User: The target is Cx9C motif-containing protein 4, mitochondrial, from Agaricomycetes incertae sedis.

Target sequence (residues unprefixed): MSQGTPKPSEPPCQAEACALQACLNKNTYSPDKCDQHLRKLYKCCQSMYDSTDGKGESTACPMQSVVLRWLKTHGESP

Starting antibody Fv (heavy H: and light L:, each numbered sequentially): VH: EVQLVESGGGLVQPGGSLRLSCAASGFNILGYEINWVRQAPGKGLEWVSYIFLFFDLIYYADSVKGRFTISRDNAKNSLYLQMNSLRAEDTAVYYCARGSNGDDDEMRLRHWGQGTLVTVSS VL: DIQLTQSPSSLSASVGDRVTITCQASQDIRDDFNWYQQKPGKAPKLLIYDASKLNTGVPSRFSGSGSGTDFTFTISSLQPEDIATYYCQQDGNPPRGTFGGGTKVEIK

Modelled complex:
Amino acid sequence: MSQGTPKPSEPPCQAEACALQACLNKNTYSPDKCDQHLRKLYKCCQSMYDSTDGKGESTACPMQSVVLRWLKTHGESP
Amino acid sequence: EVQLVESGGGLVQPGGSLRLSCAASGFNILGYEINWVRQAPGKGLEWVSYIFLFFDLIYYADSVKGRFTISRDNAKNSLYLQMNSLRAEDTAVYYCARGSNGDDDEMRLRHWGQGTLVTVSS
Amino acid sequence: DIQLTQSPSSLSASVGDRVTITCQASQDIRDDFNWYQQKPGKAPKLLIYDASKLNTGVPSRFSGSGSGTDFTFTISSLQPEDIATYYCQQDGNPPRGTFGGGTKVEIK
């Protein structure tokens, strides 16, 4: 990705983040219903971090430590 | 240095409302998971809410769902706990607390504020 | 929710004694377990995380052990400054972290 190419028109994982936010907006007191969206986002963020040796950034992704912790405890369900 | 300062506690009648503040310094509150934990006088610790402002991802304990809500002011690096329909059992010292970034998780609470006392009494 | 049963609720011991506090979880939570110390009028302080790892600056007389459902916290040689209430906490079902009922430790 970083081999001199222009950056994409939107941050990595932005679509997944938007889907999560939409789910959370509909489920203020039941965020557990949005776990599938959070898993998709965090798998996307982890893929970005893996492909950039942890140096990549996206406004859609929290720090890698938060992503790794959540994925560790909420399974590796594809 | 990481600091968390709670404020807004006081005396309120049952059914009343109160807004607590948690002001952060030494870190950007958007990037860290914050928890409200309360302690009734002479009693143990009770988890109240988990907040990750990065997504506005917020979980509430069953005892406060529907009555307590979280909001934020990014310019002040602060979050707020709006408490409505207060009951005597909500009387407690309220702490906001944060885990470390890095190899820590959100429930490993290394940084705590000093707490703010809420008294709900008729 | 995961329930924690912390025992005993209080204890008295002499300076130099070995103190043991236990906590049992209602389901297997691996080593996702923490211990806190709270002195009167102060906020809690993290002592032990991941069941057995000492937080930075915590004296080596404090230790923790266990995994699964049974966890133990030990003070190898009680000191006067260890008078406090100790709380266990699970984080095996984040973001929901529940605390045990606490153990008040006093010097007799």

Reply: Every structure here, and every gain, loss or neutral effect, is a computed estimate rather than a measurement.

User: What does H:D56→E do in CDR-H2, where the aspartate only grazes Q21 and L24?

Reply: Predicted binding is essentially unchanged. Glutamate keeps the charge and the same faint contacts, so its extra length seems to add nothing. The starting design remains the template.

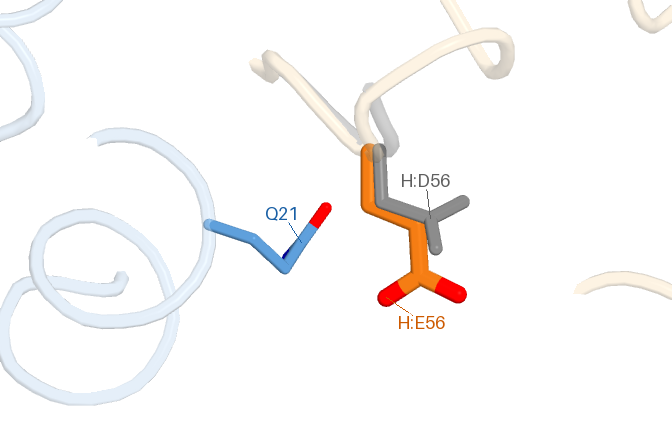
H:D56→E near Q21, with the old side chain gray, the new one orange and the target's residues blue. The close-ups each come from a single predicted structure, whose polar contacts are dashed; only those that persist from model to model count as bonds in the text.

User: And H:D105→E? That CDR-H3 aspartate has no lasting contact with the target.

Reply: The substitution is computed to be neutral and is not kept. Glutamate brushes S65, L68 and R69, apparently too lightly to matter.

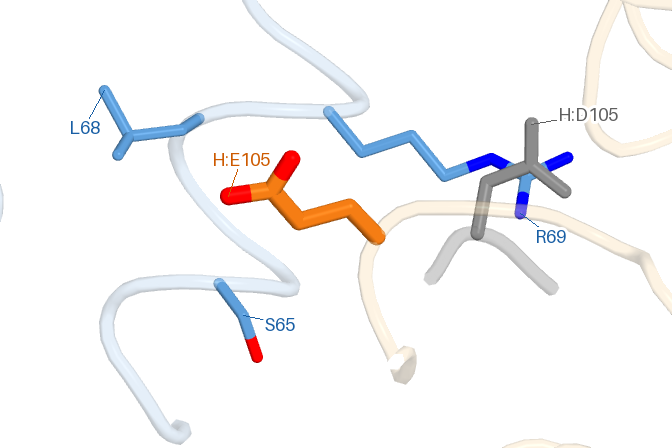
H:D105→E with S65, L68 and R69.

User: How about H:L57→I/H:G102→Y? The CDR-H2 leucine rests against L24, and the CDR-H3 glycine makes a backbone hydrogen bond to S65.

Reply: This mutant is predicted to diminish binding and is dropped. Isoleucine touches L24 and L38, while tyrosine meets M63 and loses the S65 bond. The H:F68 backbone bond to Y29 and the L:R96 salt bridge to D32 also disappear. The lost polar contacts may outweigh the new packing, but neither substitution can be blamed alone.

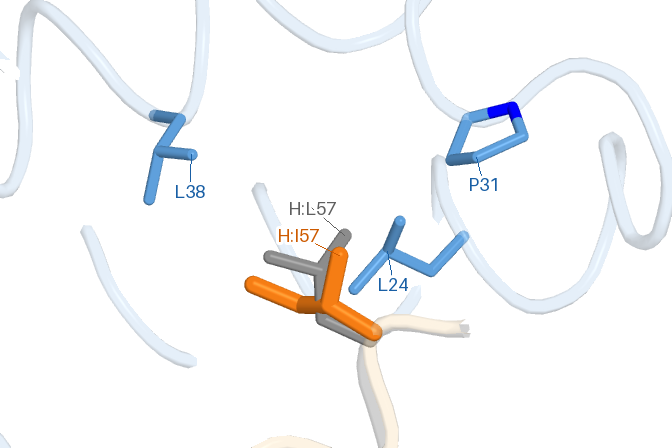
H:L57→I with L24, P31 and L38.

User: Next is H:E33→D/H:F54→L/H:Y59→R/H:D105→K. What do the original residues touch?

Reply: H:E33 in CDR-H1 contacts V66. In CDR-H2, H:F54 covers T59 through P62 and H:Y59 leans on P31, while H:D105 has no stable partner. Predicted binding is far weaker, and the template stays. The mutant has no reliable placement on the target, so the cause cannot be traced, although losing two aromatic rings is a plausible contributor.

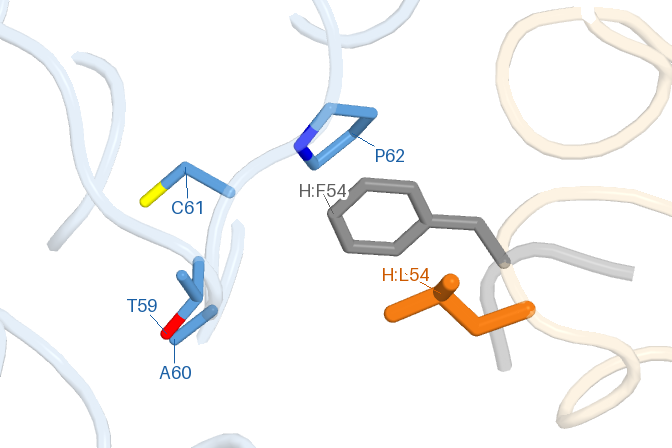
H:F54→L, overlaid on the template's pose, with T59, A60, C61 and P62.

User: What about H:D56→E/H:G102→E, replacing the aspartate near Q21 and L24 and the glycine bonded to S65?

Reply: Predicted binding stays about level, so neither is adopted. H:E56 skims L24, and H:E102 skims M63 without bonding to S65. That bond therefore looks dispensable, and its loss alone probably does not explain the earlier tyrosine mutant.

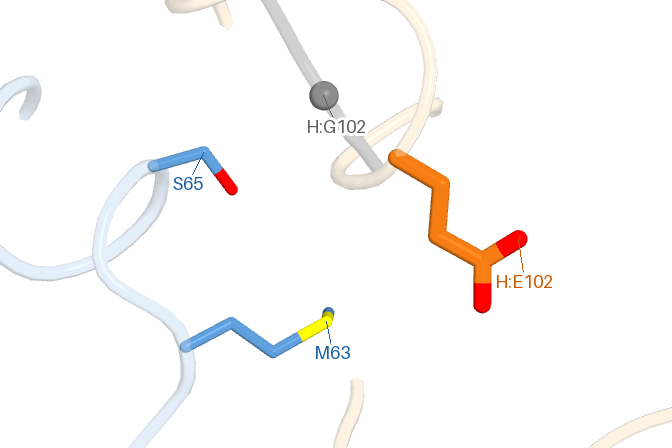
H:G102→E with M63 and S65.

User: How does H:F52→L/H:F55→A/H:Y59→K/L:D91→E fare?

Reply: In CDR-H2, H:F52 sits against P62 and V66, and H:Y59 against P31. H:F55 nestles among L20, L41, Y42 and P62, with a backbone bond to Q21. L:D91 in CDR-L3 has no consistent contact. The combination is computed to be highly unfavorable and is discarded. No dependable binding arrangement emerges. Removing three rings probably strips away much of the hydrophobic contact, though their separate shares are unknown.

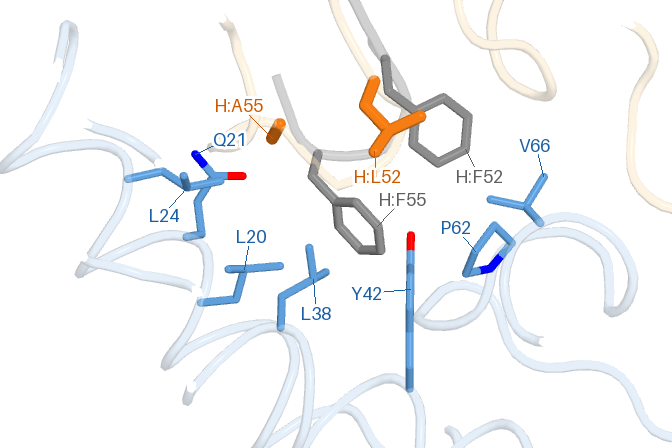
H:F55→A and H:F52→L, overlaid on the template's pose, with L20, Q21, L24, L38, Y42, P62 and V66.

User: In CDR-L1, an aspartate just reaches T73. What happens with L:D32→F?

Reply: It is predicted to boost binding, and the mutant becomes the template. The ring lies against K72 and T73, and L:R30 gains a hydrogen bond to the K72 backbone, although the H:F68 bond to Y29 is lost. The aliphatic parts of lysine and threonine likely suit a broad nonpolar face better than a short carboxylate.

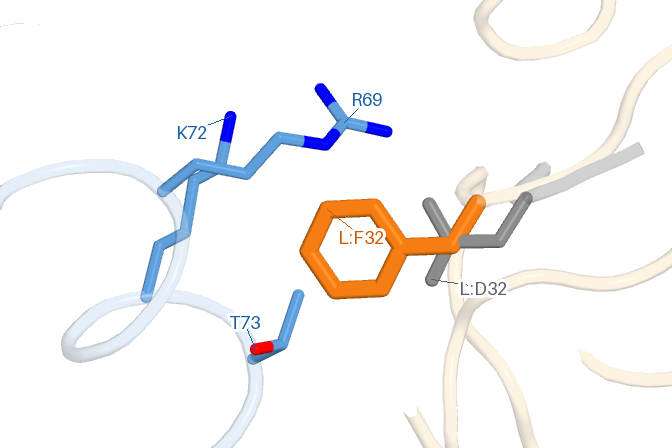
L:D32→F with R69, K72 and T73.

User: Then L:R30→F, replacing the arginine bonded to the K72 backbone?

Reply: Predicted binding is weaker, so the arginine stays. Phenylalanine cannot donate that hydrogen bond and hardly reaches K72. H:F54 gains contact with T59 and L:F32 with R69, but H:Y59 leaves D32 and L:P94 loses its backbone bond to H74. This position seems to need a donor more than a ring.

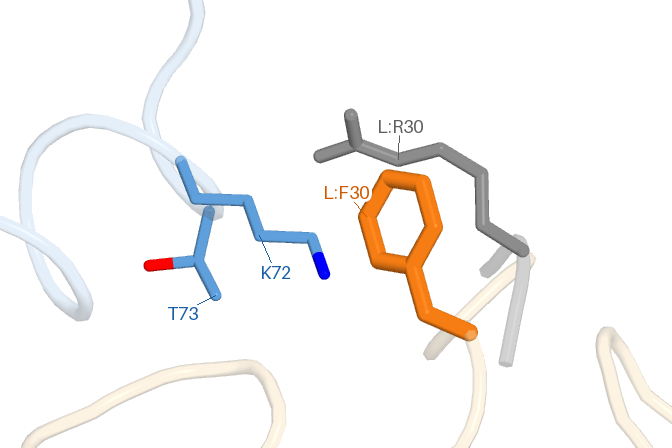
L:R30→F with K72 and T73.

User: What of H:Y32→L, at a CDR-H1 tyrosine with no persistent target contact?

Reply: The computed effect is negligible, and the template is unchanged. Leucine finds no partner either. H:Y59 loses touch with D32 and L:P94 with H74, which suggests those contacts can lapse at little cost.

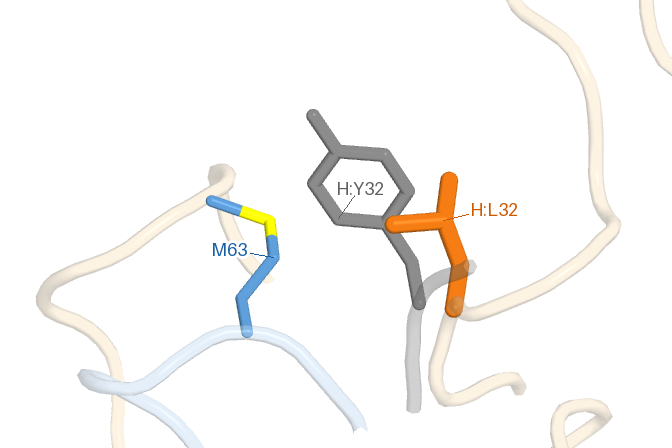
H:Y32→L near M63.

User: What about H:Y59→R alone? In this template the tyrosine lies against P31 and D32 and hydrogen-bonds to D35.

Reply: It is computed to be strongly unfavorable and is rejected. The mutant cannot be placed with confidence, even though arginine might seem a natural partner for aspartates. The flat ring against proline, together with its hydroxyl, probably matters more than charge. Both earlier mutants with a basic residue here also lost their placement, and this position could account for that.

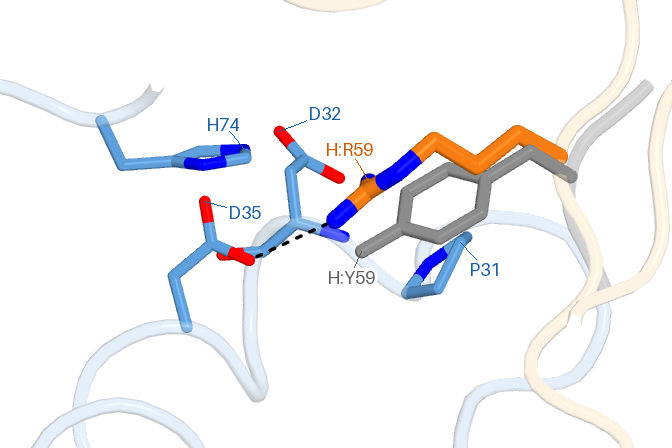
H:Y59→R with P31, D32, D35 and H74.

User: Consider H:F54→K/L:P94→H. The phenylalanine covers A60, C61 and P62, while the CDR-L3 proline touches T73 and H74, with a backbone bond to H74.

Reply: Predicted binding is stronger, making this the new template. Lysine retains contact with C61 and P62 and hydrogen-bonds to the T59 backbone. Histidine keeps the H74 bond and settles against R69, W70 and T73. H:E33 also regains V66, while H:Y59 leaves D32. Lysine may suit an exposed loop backbone, and histidine may cover more of the helix, but the credit cannot be divided.

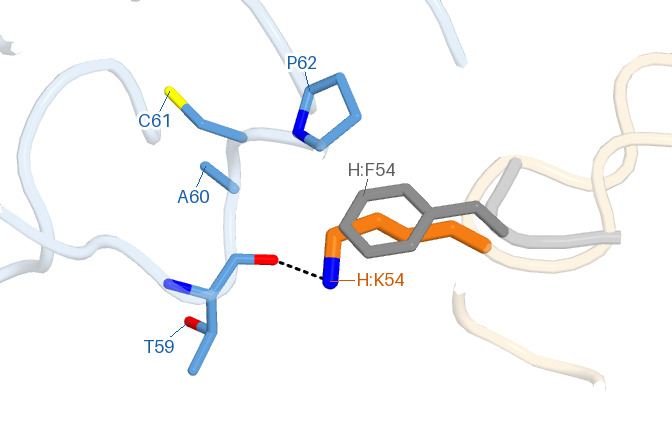
H:F54→K with T59, A60, C61 and P62.

User: And H:F55→I, where the ring is surrounded by L20, L41, Y42, A60 and P62?

Reply: That is predicted to diminish binding, so phenylalanine remains. Isoleucine holds on to Y42 only, and H:K54 trades its T59 hydrogen bond for simple contact. Being hydrophobic seems insufficient, as the shorter, branched side chain probably cannot span this pocket.

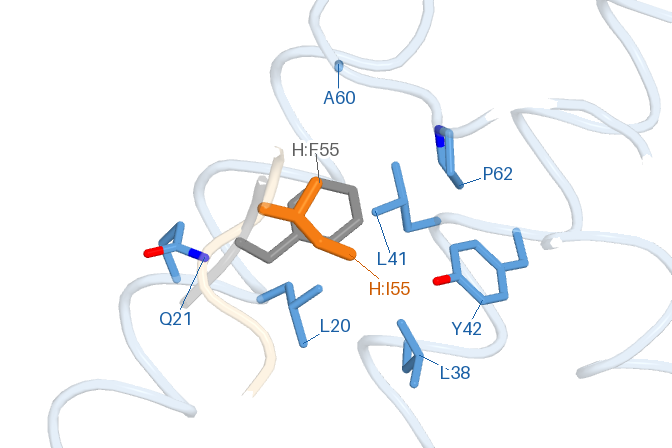
H:F55→I with L20, Q21, L38, L41, Y42, A60 and P62.

User: Does H:D103→S matter? This CDR-H3 aspartate makes no regular contact.

Reply: Predicted binding is much the same, and serine is not carried forward. It also stays clear of the target, so the charge here seems unimportant. L:H94 loses contact with W70 without evident cost.

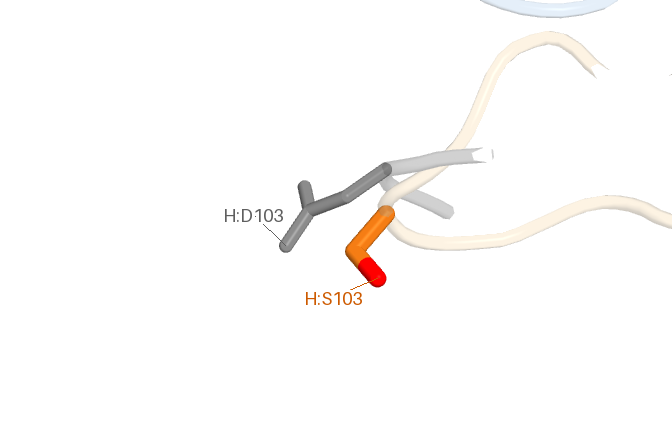
Close-up of H:D103→S, with no target residue near enough to draw.

User: What comes of H:D56→N/H:G99→V/H:R108→A/L:R96→Y?

Reply: H:D56 lightly touches Q21 and L24, H:G99 and H:R108 in CDR-H3 have no firm contacts, and L:R96 in CDR-L3 forms a salt bridge with D32. The set is computed to be favorable, and all four enter the template.

Tyrosine rests against D32 and hydrogen-bonds to it, valine meets R69, asparagine grazes L24, and alanine touches nothing. R69 exchanges its salt bridges with L:D50 and L:D91 for one with H:E33 and a hydrogen bond from H:S100. H:G102 bonds to S65 again, while L:H94 leaves T73. A better heavy-chain fit around R69 may explain the gain, though no substitution is isolated.

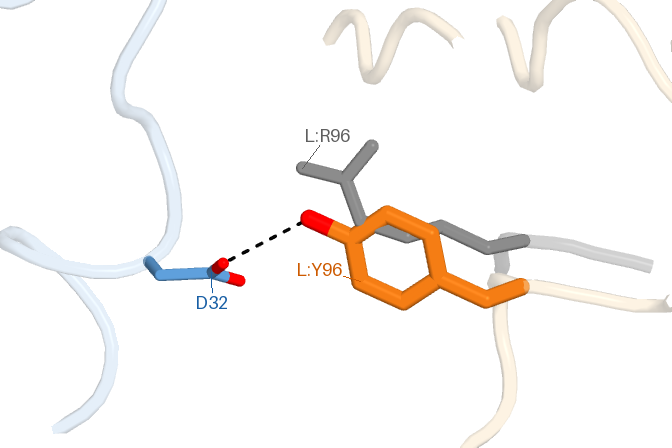
L:R96→Y with D32.

User: How about H:I58→E/H:D103→S/H:D105→W/L:R30→E?

Reply: H:I58 in CDR-H2 skims T28 and P31, and H:D103 skims S65. H:D105 now lies against L68 and K72, forming a salt bridge and a backbone bond with K72, whose own backbone bonds to L:R30. Predicted binding is much weaker, and the template stands. No trustworthy complex emerges, but the substitutions remove both the acid and the arginine that hold K72, which is a likely contributor.

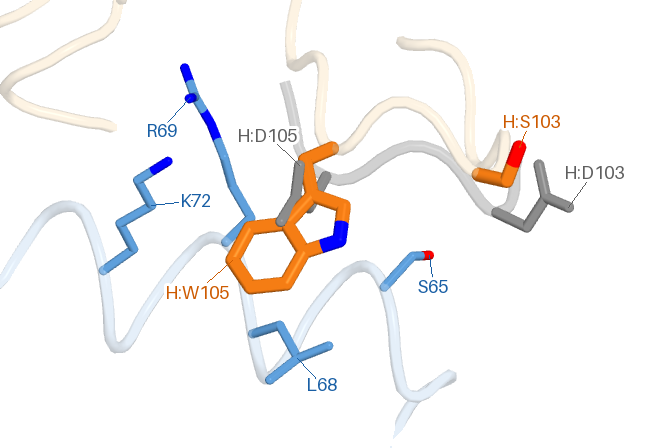
H:D105→W and H:D103→S with S65, L68, R69 and K72.

User: And H:E33→L/L:G92→Q? The glutamate touches V66 and forms a salt bridge with R69, while the CDR-L3 glycine grazes T73.

Reply: The pair is predicted to diminish binding sharply and is not kept. Leucine preserves the V66 contact but cannot pair with R69, and glutamine still only grazes T73. H:F52 leaves V66, and H:K54 stops resting against C61 and P62. New hydrogen bonds to C61, Y29 and R69 apparently do not compensate. The lost salt bridge is the likeliest cause, though glutamine may contribute.

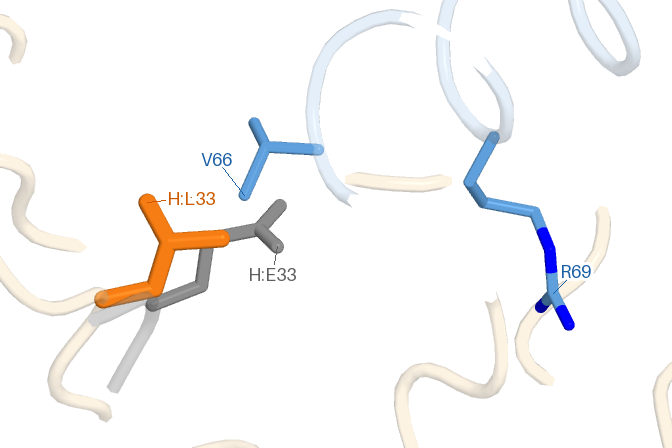
H:E33→L with V66 and R69.

User: Which design is best overall?

Reply: It is the template carrying H:F54→K/H:D56→N/H:G99→V/H:R108→A/L:D32→F/L:P94→H/L:R96→Y. Its predicted binding is far stronger than that of the starting design, and its interface is modelled with confidence.

Its sequence is: VH: EVQLVESGGGLVQPGGSLRLSCAASGFNILGYEINWVRQAPGKGLEWVSYIFLKFNLIYYADSVKGRFTISRDNAKNSLYLQMNSLRAEDTAVYYCARVSNGDDDEMALRHWGQGTLVTVSS VL: DIQLTQSPSSLSASVGDRVTITCQASQDIRDFFNWYQQKPGKAPKLLIYDASKLNTGVPSRFSGSGSGTDFTFTISSLQPEDIATYYCQQDGNHPYGTFGGGTKVEIK

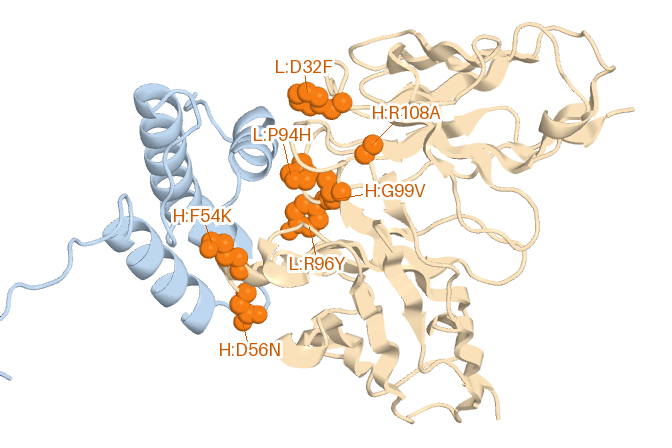
The whole final complex, with the target pale blue, the binder pale orange and side chains that differ from the start as orange spheres.

User: So what does this target want from a binder?

Reply: The predictions favor aromatic rings at three sites: H:F55 in the pocket formed by L20, L41, Y42, A60 and P62, H:Y59 against P31, and L:F32 against K72 and T73. They also favor a hydrogen-bond donor, L:R30, for the K72 backbone. Each of these is supported by a single substitution.

Evidence from combined substitutions points to acids at H:E33 for R69 and H:D105 for K72, and to a ring at H:F52 against P62 and V66. It also supports H:K54 for the T59 backbone, L:H94 beside H74, H:V99 against R69 and L:Y96 at D32.

The predictions argue against a basic residue at H:59, a smaller side chain at H:55, and removing the polar partners of R69 and K72. The substitutions tried singly at H:32, H:56 and H:103, where contact was faint or absent, make little computed difference.